# Shaping an antibody against cathepsin L.1

The target is cathepsin L.1: MSIRNKYRFLVAILFFDFLFSDGQCRYNPGNIGAKCTGYVDVNQGDEDALKEAVATIGPVSVAIDAFSPSFQFYDSGVYDEPECSSTFLTHGVLAVGYGTENGQDYWLVKNSWGLGWGENGYIRMSRNKSNQCGIATKASYPLV

The starting antibody Fv, numbered sequentially along each chain, is: VH: EVKLQESGGGLVQPGGSLKLSCATSGFTFISYSMYWVRQTPEKRLEWVAYINGGGNYKYYPDTVKGRFTISRDNAKNTLYLQMSRLKSEDTAMYYCARLDGGISLDYWGQGTTVTVSS VL: DIVLTQSPSSLSASLGDTITITCHASQNIRKKISWYQQKPGNIPKLLIYKADFLETGVPSRFSGSGSGTGFTLTISSLQPEDIATYYCQQVKPPQVTFGGGTKLEIK

Predicted starting complex, target first:
């Protein structure tokens, strides 16, 4: 695992990679030496619980339904896709923040499809719209 | 390392059929939409088919709609293009390509040549 | 359909020159344009996406600019390995269309 000066910024990205590797290695050199000892699951479908986790812990691993062409071709704005599933999840991403624009609540989500996709690699997804695309269905973060 | 490899091209008479394959490796195939793109003898690049990661959304330009069918086998990490009722204007190098960022085709295969001539 | 018009269709330049290639879209496409390099006998290779973002591994002498309907690819300090045909490309989902190409020769 490469170790760089911006490891705090990269912890969220490595969080994804860690979920797909064996039981965690360390939390890297410098001040990084803690092992992942487990995970905390956010209550299924509970967007208020997910908001609290993002606010207090930081980035949270989430799964979403990303099969719609509207997600694949997302460019900008608050994503609102009523046809996506809240239970059939196809893609893992990172919920890194939240906000409101023009009365529409959103999740700030970091995607893994490069800086050219969406808003510089991010998507703003509808929040508080009945767990749209399943963003709160299978959310978790590691215990460090 | 991302790898795409097309196969199944060849010489075909007008009205004939071919099935192209694109074997993929080095990435999570089901997470990506895929394209077939062709390059004509005049060096023009043209899209001919789109498929999403799940395989449940498929689109074609009018020039091939009804004649070409895109499909994918996510268990085999393979993309397909079934071509039917081929015409001389279908003569081209056929590439599979990965859609990245909803804007660009970041990885292309080496291509397979289809020649439609009598 | 969105038409991309590239200009010039061919270009001859000297080593070390700075050259520009333009691409005009028939409709506003914001910054949703990509640039590809196809060297003789090779497959197309992505250089630039979203008008001005450089793909990993592409030399910094390549740059892109523009928004709306007018876009430019600039190659500074032209090198022998830059001999290629260059294509612009846009997406109007699910359509992907390409410009006619610009063939670059070095003299």
């Amino acid at each position: 695992m490469s170790i760089r000066n911006k490891y705090r910024f990269l912890v969220a990205i490595l969080f994804f990679d860690f979920l797909f590797s064996d039981g965690q290695c360390r939390y890297n050199p410098g001040n990084i030496g803690a092992k992942c000892t487990g995970y905390v699951d956010v209550n299924q479908g509970d967007e208020d619980a997910l908001k609290e986790a993002v606010a207090t812990i930081g980035p949270v691993s989430v799964a979403i339904d990303a099969f719609s062409p509207s997600f694949q071709f997302y460019d900008s704005g608050v994503y609102d896709e009523p046809e996506c599933s809240s239970t059939f999840l196809t893609h893992g991403v990172l919920a890194v923040g939240y906000g409101t624009e023009n009365g529409q609540d959103y999740w700030l989500v970091k995607n893994s499809w490069g800086l050219g996709w969406g808003e510089n690699g991010y998507i703003r997804m509808s929040r508080n719209k009945s767990n749209q695309c399943g963003i709160a269905t299978k959310a978790s973060y590691p215990l460090v | 390392e991302v790898k795409l490899q097309e196969s199944g091209g060849g010489l075909v008479q007008p009205g004939g059929s071919l099935k192209l394959s694109c074997a993929t490796s080095g990435f999570t195939f089901i997470s990506y939409s895929m394209y077939w793109v062709r390059q004509t003898p005049e060096k023009r690049l043209e899209w001919v088919a789109y498929i999403n990661g799940g395989g449940n959304y498929k689109y074609y330009p009018d020039t091939v709609k009804g004649r070409f069918t895109i499909s994918r086998d996510n268990a085999k990490n393979t993309l397909y293009l079934q071509m039917s009722r081929l015409k001389s204007e279908d003569t081209a190098m056929y590439y599979c390509a990965r859609l990245d960022g909803g804007i660009s085709l970041d990885y292309w295969g080496q291509g397979t040549t289809v020649t439609v001539s009598s | 359909d969105i038409v991309l018009t590239q200009s010039p269709s061919s270009l001859s330049a000297s080593l070390g020159d700075t050259i520009t290639i333009t691409c005009h879209a028939s409709q506003n496409i914001r910054k949703k344009i990509s640039w590809y390099q196809q060297k003789p006998g090779n497959i197309p290779k992505l250089l630039i996406y979203k008008a001005d973002f450089l793909e990993t591994g592409v030399p910094s002498r390549f740059s892109g600019s523009g928004s709306g309907t007018g876009f430019t690819l600039t190659i500074s300090s032209l090198q022998p390995e830059d001999i290629a045909t260059y294509y612009c490309q846009q997406v109007k989902p699910p359509q992907v269309t390409f410009g006619g190409g610009t063939k670059l020769e070095i003299k």

All structures and binding outcomes here are computed predictions, not measurements.

## The heavy-chain loops

What does heavy-chain Ile30Leu do in CDR-H1? The mutant ranks about level with the starting design, which remains the baseline. Isoleucine rests against the target's Phe67, and leucine does the same. The two are equally large and similarly hydrophobic, so this contact seems indifferent to where the side chain branches.

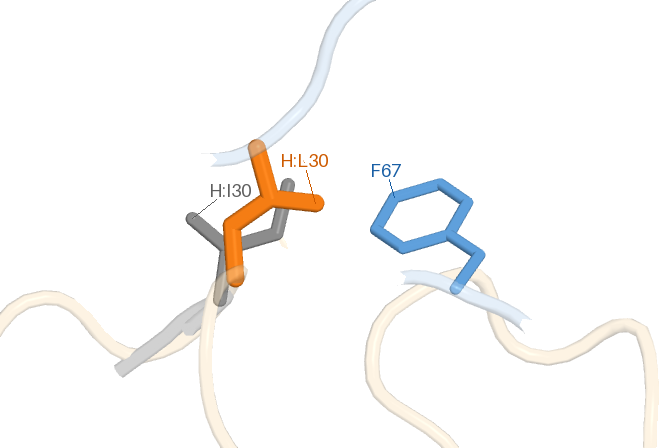
Heavy-chain Ile30Leu is shown beside target Phe67, with the old side chain gray, the new one orange and the target blue. These views use one predicted model apiece and draw its polar contacts as dashes; the text counts only contacts that most of the models share.

How does heavy-chain Ser31Thr/Gly54Leu/Leu99Ile fare? It ranks worse and is dropped. In the baseline, Ser31 grazes the target's Gln72, His91 and Trp113, Gly54 grazes Phe67, and Leu99 lies against Phe73. The mutant cannot be placed reliably on the target, so there are no new contacts to compare. Added bulk or branching could be the trouble, but no single swap can be blamed.

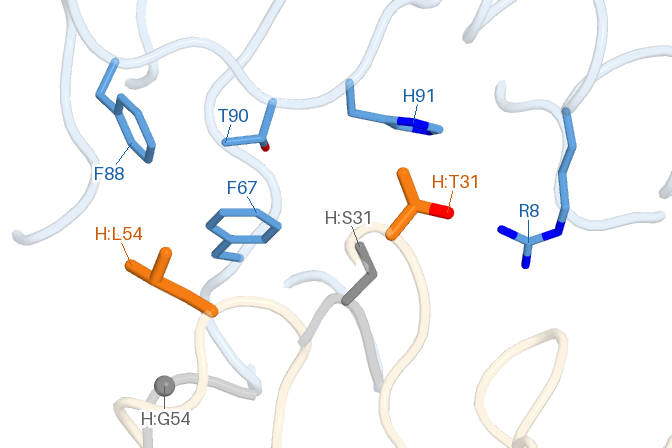
Heavy-chain Ser31Thr/Gly54Leu is shown with target Arg8, Phe67, Phe88, Thr90 and His91.

What about heavy-chain Gly53Pro/Asp100Asn? Predicted affinity increases greatly, and this mutant becomes the baseline. Where Gly53 in CDR-H2 only brushed the target's Phe67, proline packs against both Phe67 and Gln72. Position 100 in CDR-H3 loses its negative charge but still just skims target Trp113.

Elsewhere, the heavy-chain Ser33 backbone gains a hydrogen bond to Gln72, light-chain Lys32 forms a salt bridge with target Asp75, and light-chain Lys50 bonds to the backbone of target Gly116. Proline plausibly fills a gap and stiffens its loop, though the two swaps' contributions cannot be separated.

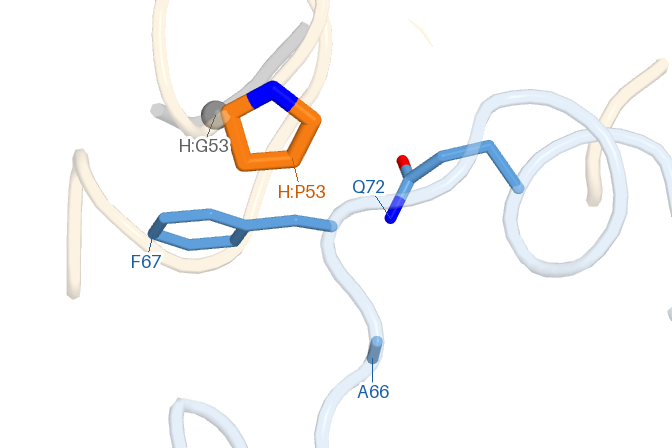
Heavy-chain Gly53Pro is shown with target Ala66, Phe67 and Gln72.

## Around the target's Gln72 and Phe73

What happens with light-chain Val91Ser in CDR-L3? The swap is predicted to be harmful, and valine stays. Valine lies against the target's Phe73, whereas the smaller, polar serine makes no lasting contact. Heavy-chain Asn100 now packs against target Trp113, but in this setting that apparently does not repay the lost hydrophobic contact.

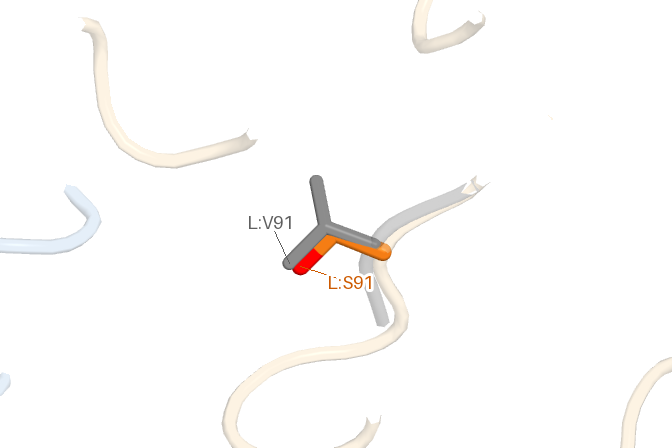
Light-chain Val91Ser is shown with the old binder laid onto the new pose and no target residue near enough to draw.

Where does heavy-chain Ser33Asp/Tyr57Gln/Gly102Ala land? It ranks far worse than the baseline and is discarded. Ser33 was hydrogen bonding to the target's Gln72 through both backbone and side chain, Tyr57 covered Pro69, and Gly102 sat lightly against Gln72, Phe73 and Trp117. No dependable arrangement emerges for the mutant. A charge beside Gln72, the loss of an aromatic ring or an extra methyl group in a tight spot could each contribute.

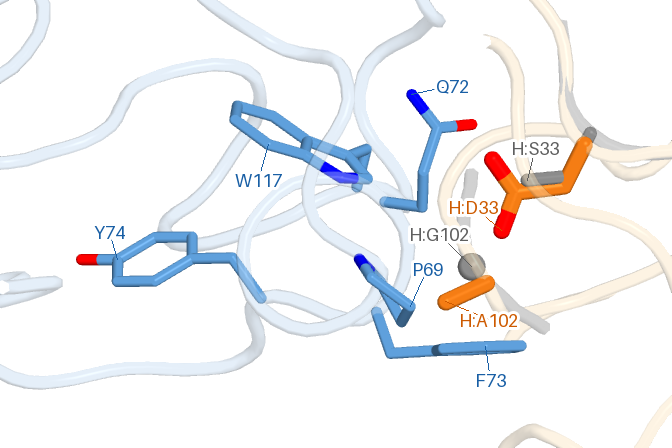
Heavy-chain Gly102Ala/Ser33Asp is shown laid onto the earlier design's pose, with target Pro69, Gln72, Phe73, Tyr74 and Trp117.

How does CDR-L3 respond to light-chain Val91Phe/Pro93Leu? The pair is predicted to destabilize the complex severely, so the baseline stands. Leucine keeps proline's contact with the target's Phe73, but phenylalanine loses the one valine had. New backbone hydrogen bonds, from heavy-chain Gly101 to target Trp117 and from Gly102 to target Gln72, do not rescue it. The larger side chains may fit poorly, and losing proline may also reshape the loop.

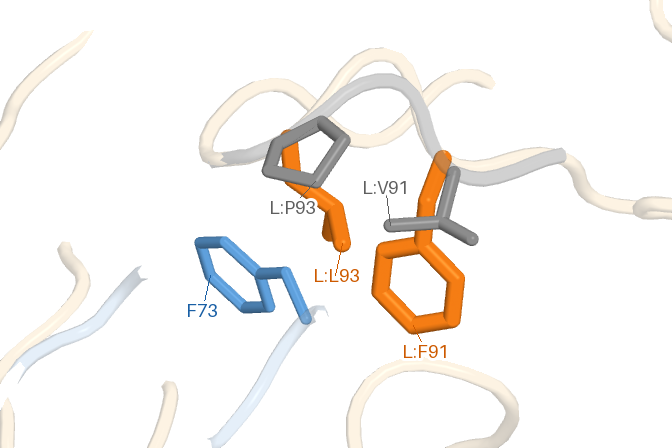
Light-chain Pro93Leu/Val91Phe is shown with target Phe73.

## CDR-H2 and the light-chain loops

What comes of heavy-chain Asn52Ser together with light-chain Tyr49Gly/Phe53Tyr? Predicted affinity decreases, and none of the swaps is kept. Asn52 hydrogen bonds to the backbone of the target's Phe67, while the shorter serine touches Pro69 instead. Glycine at framework position 49 gives up tyrosine's packing against target Gly116.

Tyr53 keeps phenylalanine's contact with target Leu115, adds Gly116 and hydrogen bonds to Asn120. Heavy-chain Ser31 also gains a bond to target Gln72, as do Tyr32 and Asn100 to Trp113. The losses seem to outweigh these gains, a reminder that new hydrogen bonds need not improve a design.

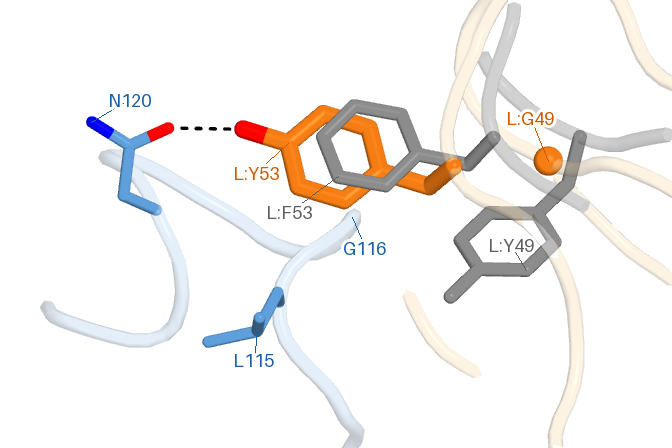
Light-chain Phe53Tyr/Tyr49Gly is shown with target Leu115, Gly116 and Asn120.

And heavy-chain Gly54Lys with light-chain Phe53Ile/Pro93Asp? This mutant ranks worse and is set aside. Lysine reaches the target's Phe67 and Phe88, where glycine hardly touched Phe67. However, Ile53 loses hold of target Leu115, and Asp93, a charge in place of a nonpolar ring, only skims Phe73.

Light-chain Val91 also leaves Phe73, and both the Lys32 salt bridge to Asp75 and the heavy-chain Ser33 backbone bond to Gln72 disappear. Fresh packing of heavy-chain Ile103 on target Gly116 and light-chain Pro94 on Phe73 appears insufficient to compensate.

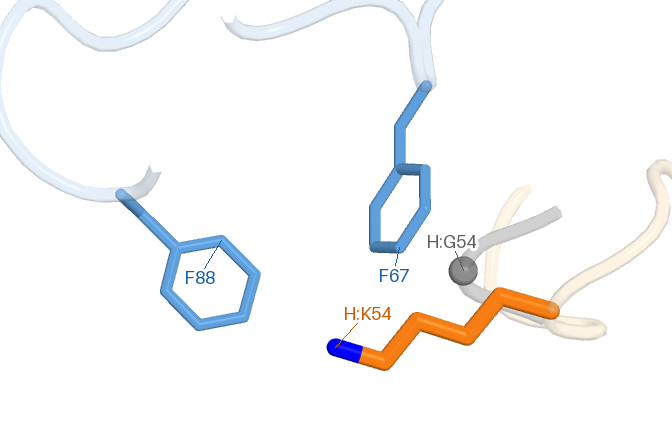
Heavy-chain Gly54Lys is shown with target Phe67 and Phe88.

What is the effect of heavy-chain Asn52Gly plus light-chain Pro93Leu? The combination is predicted to be harmful and is not carried forward. Glycine has no side chain to bond with the backbone of the target's Phe67, and it loses steady contact altogether. Leu93 touches target Pro69 as well as Phe73. Both mutants lacking Asn52 rank worse, suggesting that its hydrogen bond matters, although each carries other swaps.

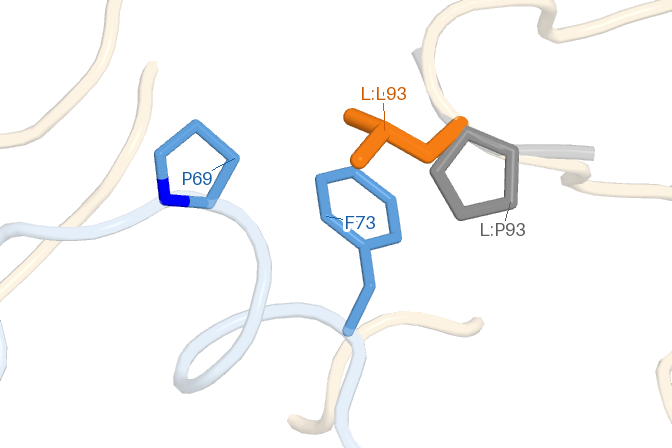
Light-chain Pro93Leu is shown with target Pro69 and Phe73.

How does light-chain Lys32Asn/Val91Ser/Pro93Gly compare? It ranks better and becomes the baseline. In CDR-L1, Asn32 replaces lysine's packing and salt bridge at the target's Asp75 with a hydrogen bond. Ser91 and Gly93 only graze Phe73, which their predecessors packed against.

The heavy chain shifts its contacts too. Tyr50 and Tyr59 settle against target Pro69 and the Gly101 backbone bonds to Trp117, while Ser33 and Pro53 lose their hold on Gln72. Since Val91Ser alone ranked worse, its effect either depends on its neighbours or is outweighed by them. Smaller side chains may let the antibody reseat, but the contacts do not clearly explain the gain.

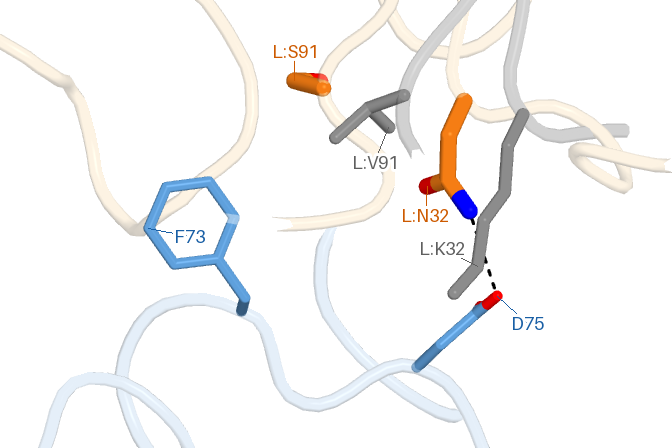
Light-chain Lys32Asn/Val91Ser is shown with target Phe73 and Asp75.

## CDR-H3 and its neighbours

What does heavy-chain Thr28Val/Tyr59Phe/Ile103Leu change? It is predicted to be harmless but no better, so the baseline holds. Val28 grazes the target's Leu14, where threonine had no steady contact, and Phe59 preserves the ring against Pro69. Position 103 moves from target Trp117 to Gln72 and Phe73.

In the same chain, Ser33 regains a hydrogen bond to Gln72, Leu99 packs against that residue, and Tyr57 meets target Ser68. The backbone bonds from Gly101 to Trp117 and Gly102 to Gln72 are lost, so the exchange seems roughly even.

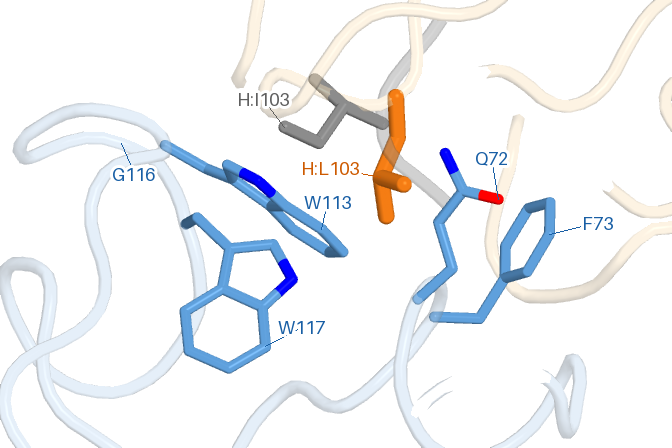
Heavy-chain Ile103Leu is shown with target Gln72, Phe73, Trp113, Gly116 and Trp117.

What follows from heavy-chain Tyr50Phe in CDR-H2? Predicted affinity is essentially unchanged, and tyrosine is retained. Both side chains lie against the target's Pro69 and Phe73. The ring appears to do the work here, with little help from the hydroxyl group.

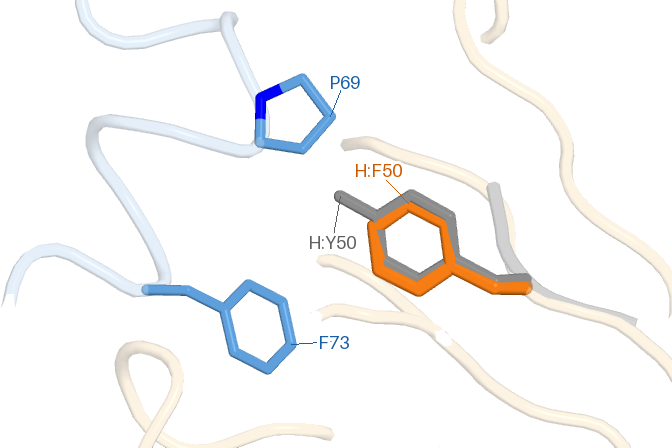
Heavy-chain Tyr50Phe is shown with target Pro69 and Phe73.

What does heavy-chain Ile103Asn do? The swap is predicted to stabilize the complex, and it joins the baseline. Isoleucine lay against the target's Trp117. Asparagine instead hydrogen bonds to both the backbone and side chain of Gln72 while packing against Phe73.

The heavy-chain Asn100 backbone also bonds to Gln72, Leu99 packs against it and Tyr57 reaches target Ser68, at the cost of the Gly101 and Gly102 backbone bonds. Leucine reached the same target residues in a mutant that gained nothing, so the amide, which can both donate and accept hydrogen bonds, is the likely advantage.

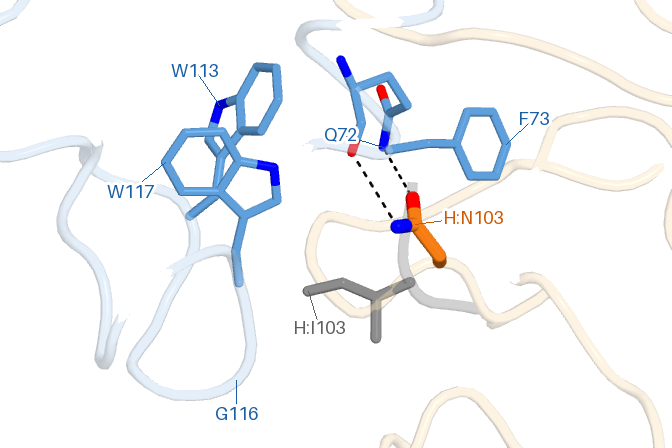
Heavy-chain Ile103Asn is shown with target Gln72, Phe73, Trp113, Gly116 and Trp117.

How does heavy-chain Gly101Asn fare nearby? The mutant ranks about the same and is not adopted. Glycine brushes the target's Gln72, Trp113 and Trp117, while asparagine packs against Trp113. There seems to be room for a side chain, but this amide finds no hydrogen-bond partner on the target.

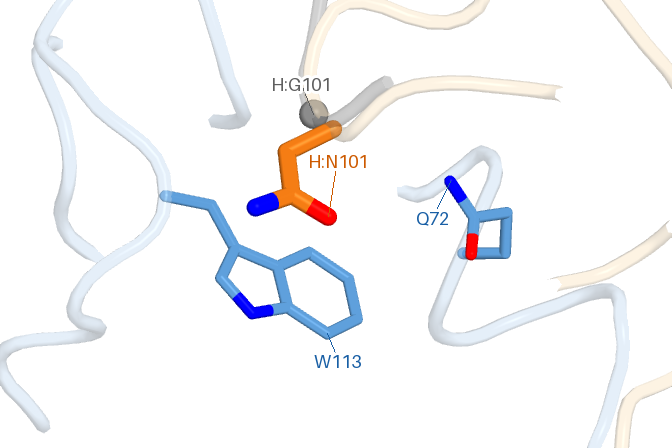
Heavy-chain Gly101Asn is shown with target Gln72 and Trp113.

## The interface as a whole

The best design carries heavy-chain Gly53Pro/Asp100Asn/Ile103Asn and light-chain Lys32Asn/Val91Ser/Pro93Gly. It ranks far better than the start, and its interface is predicted with confidence.

Its sequence is: VH: EVKLQESGGGLVQPGGSLKLSCATSGFTFISYSMYWVRQTPEKRLEWVAYINPGGNYKYYPDTVKGRFTISRDNAKNTLYLQMSRLKSEDTAMYYCARLNGGNSLDYWGQGTTVTVSS VL: DIVLTQSPSSLSASLGDTITITCHASQNIRKNISWYQQKPGNIPKLLIYKADFLETGVPSRFSGSGSGTGFTLTISSLQPEDIATYYCQQSKGPQVTFGGGTKLEIK

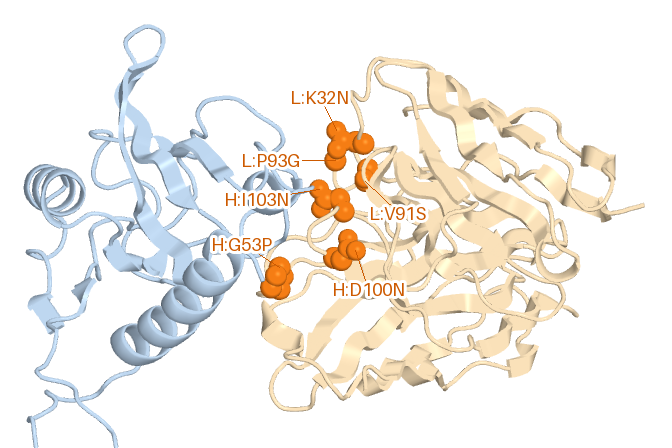
The whole final complex is shown with the target pale blue, the binder pale orange and the side chains that differ from the start as orange spheres.

The predictions favor a binder that meets the target's Gln72 with neutral hydrogen-bonding groups and covers the nearby Phe67, Pro69 and Phe73 with nonpolar surface. Heavy-chain Asn103 and the backbone of Asn100 supply the bonds to Gln72. Pro53 rests on Phe67, and Asn52 bonds to that residue's backbone. Aromatic rings at heavy-chain 50, 57 and 59 cover Pro69, with phenylalanine tolerated at 50 and 59, and Tyr57 also bonds to target Glu83. Heavy-chain Tyr50 and Leu99 join light-chain Pro94 around Phe73.

In the light chain, the predictions favor polar partners for target Asp75, with Arg30 providing a salt bridge and Asn32 a hydrogen bond. Lys50 and the ring of Phe53 cover the target's Leu115–Gly116 stretch. Small residues at 91 and 93 are favored as a set with Asn32, whereas Ser91 alone is not.

The predictions argue against shortening heavy-chain Asn52, enlarging Gly54 or putting aspartate at 33. They likewise disfavor stripping the rings from heavy-chain 57 or light-chain 49 and 53, and placing phenylalanine at light-chain 91 or leucine or aspartate at 93. These cautions all come from combined swaps, so each is less certain for its position alone.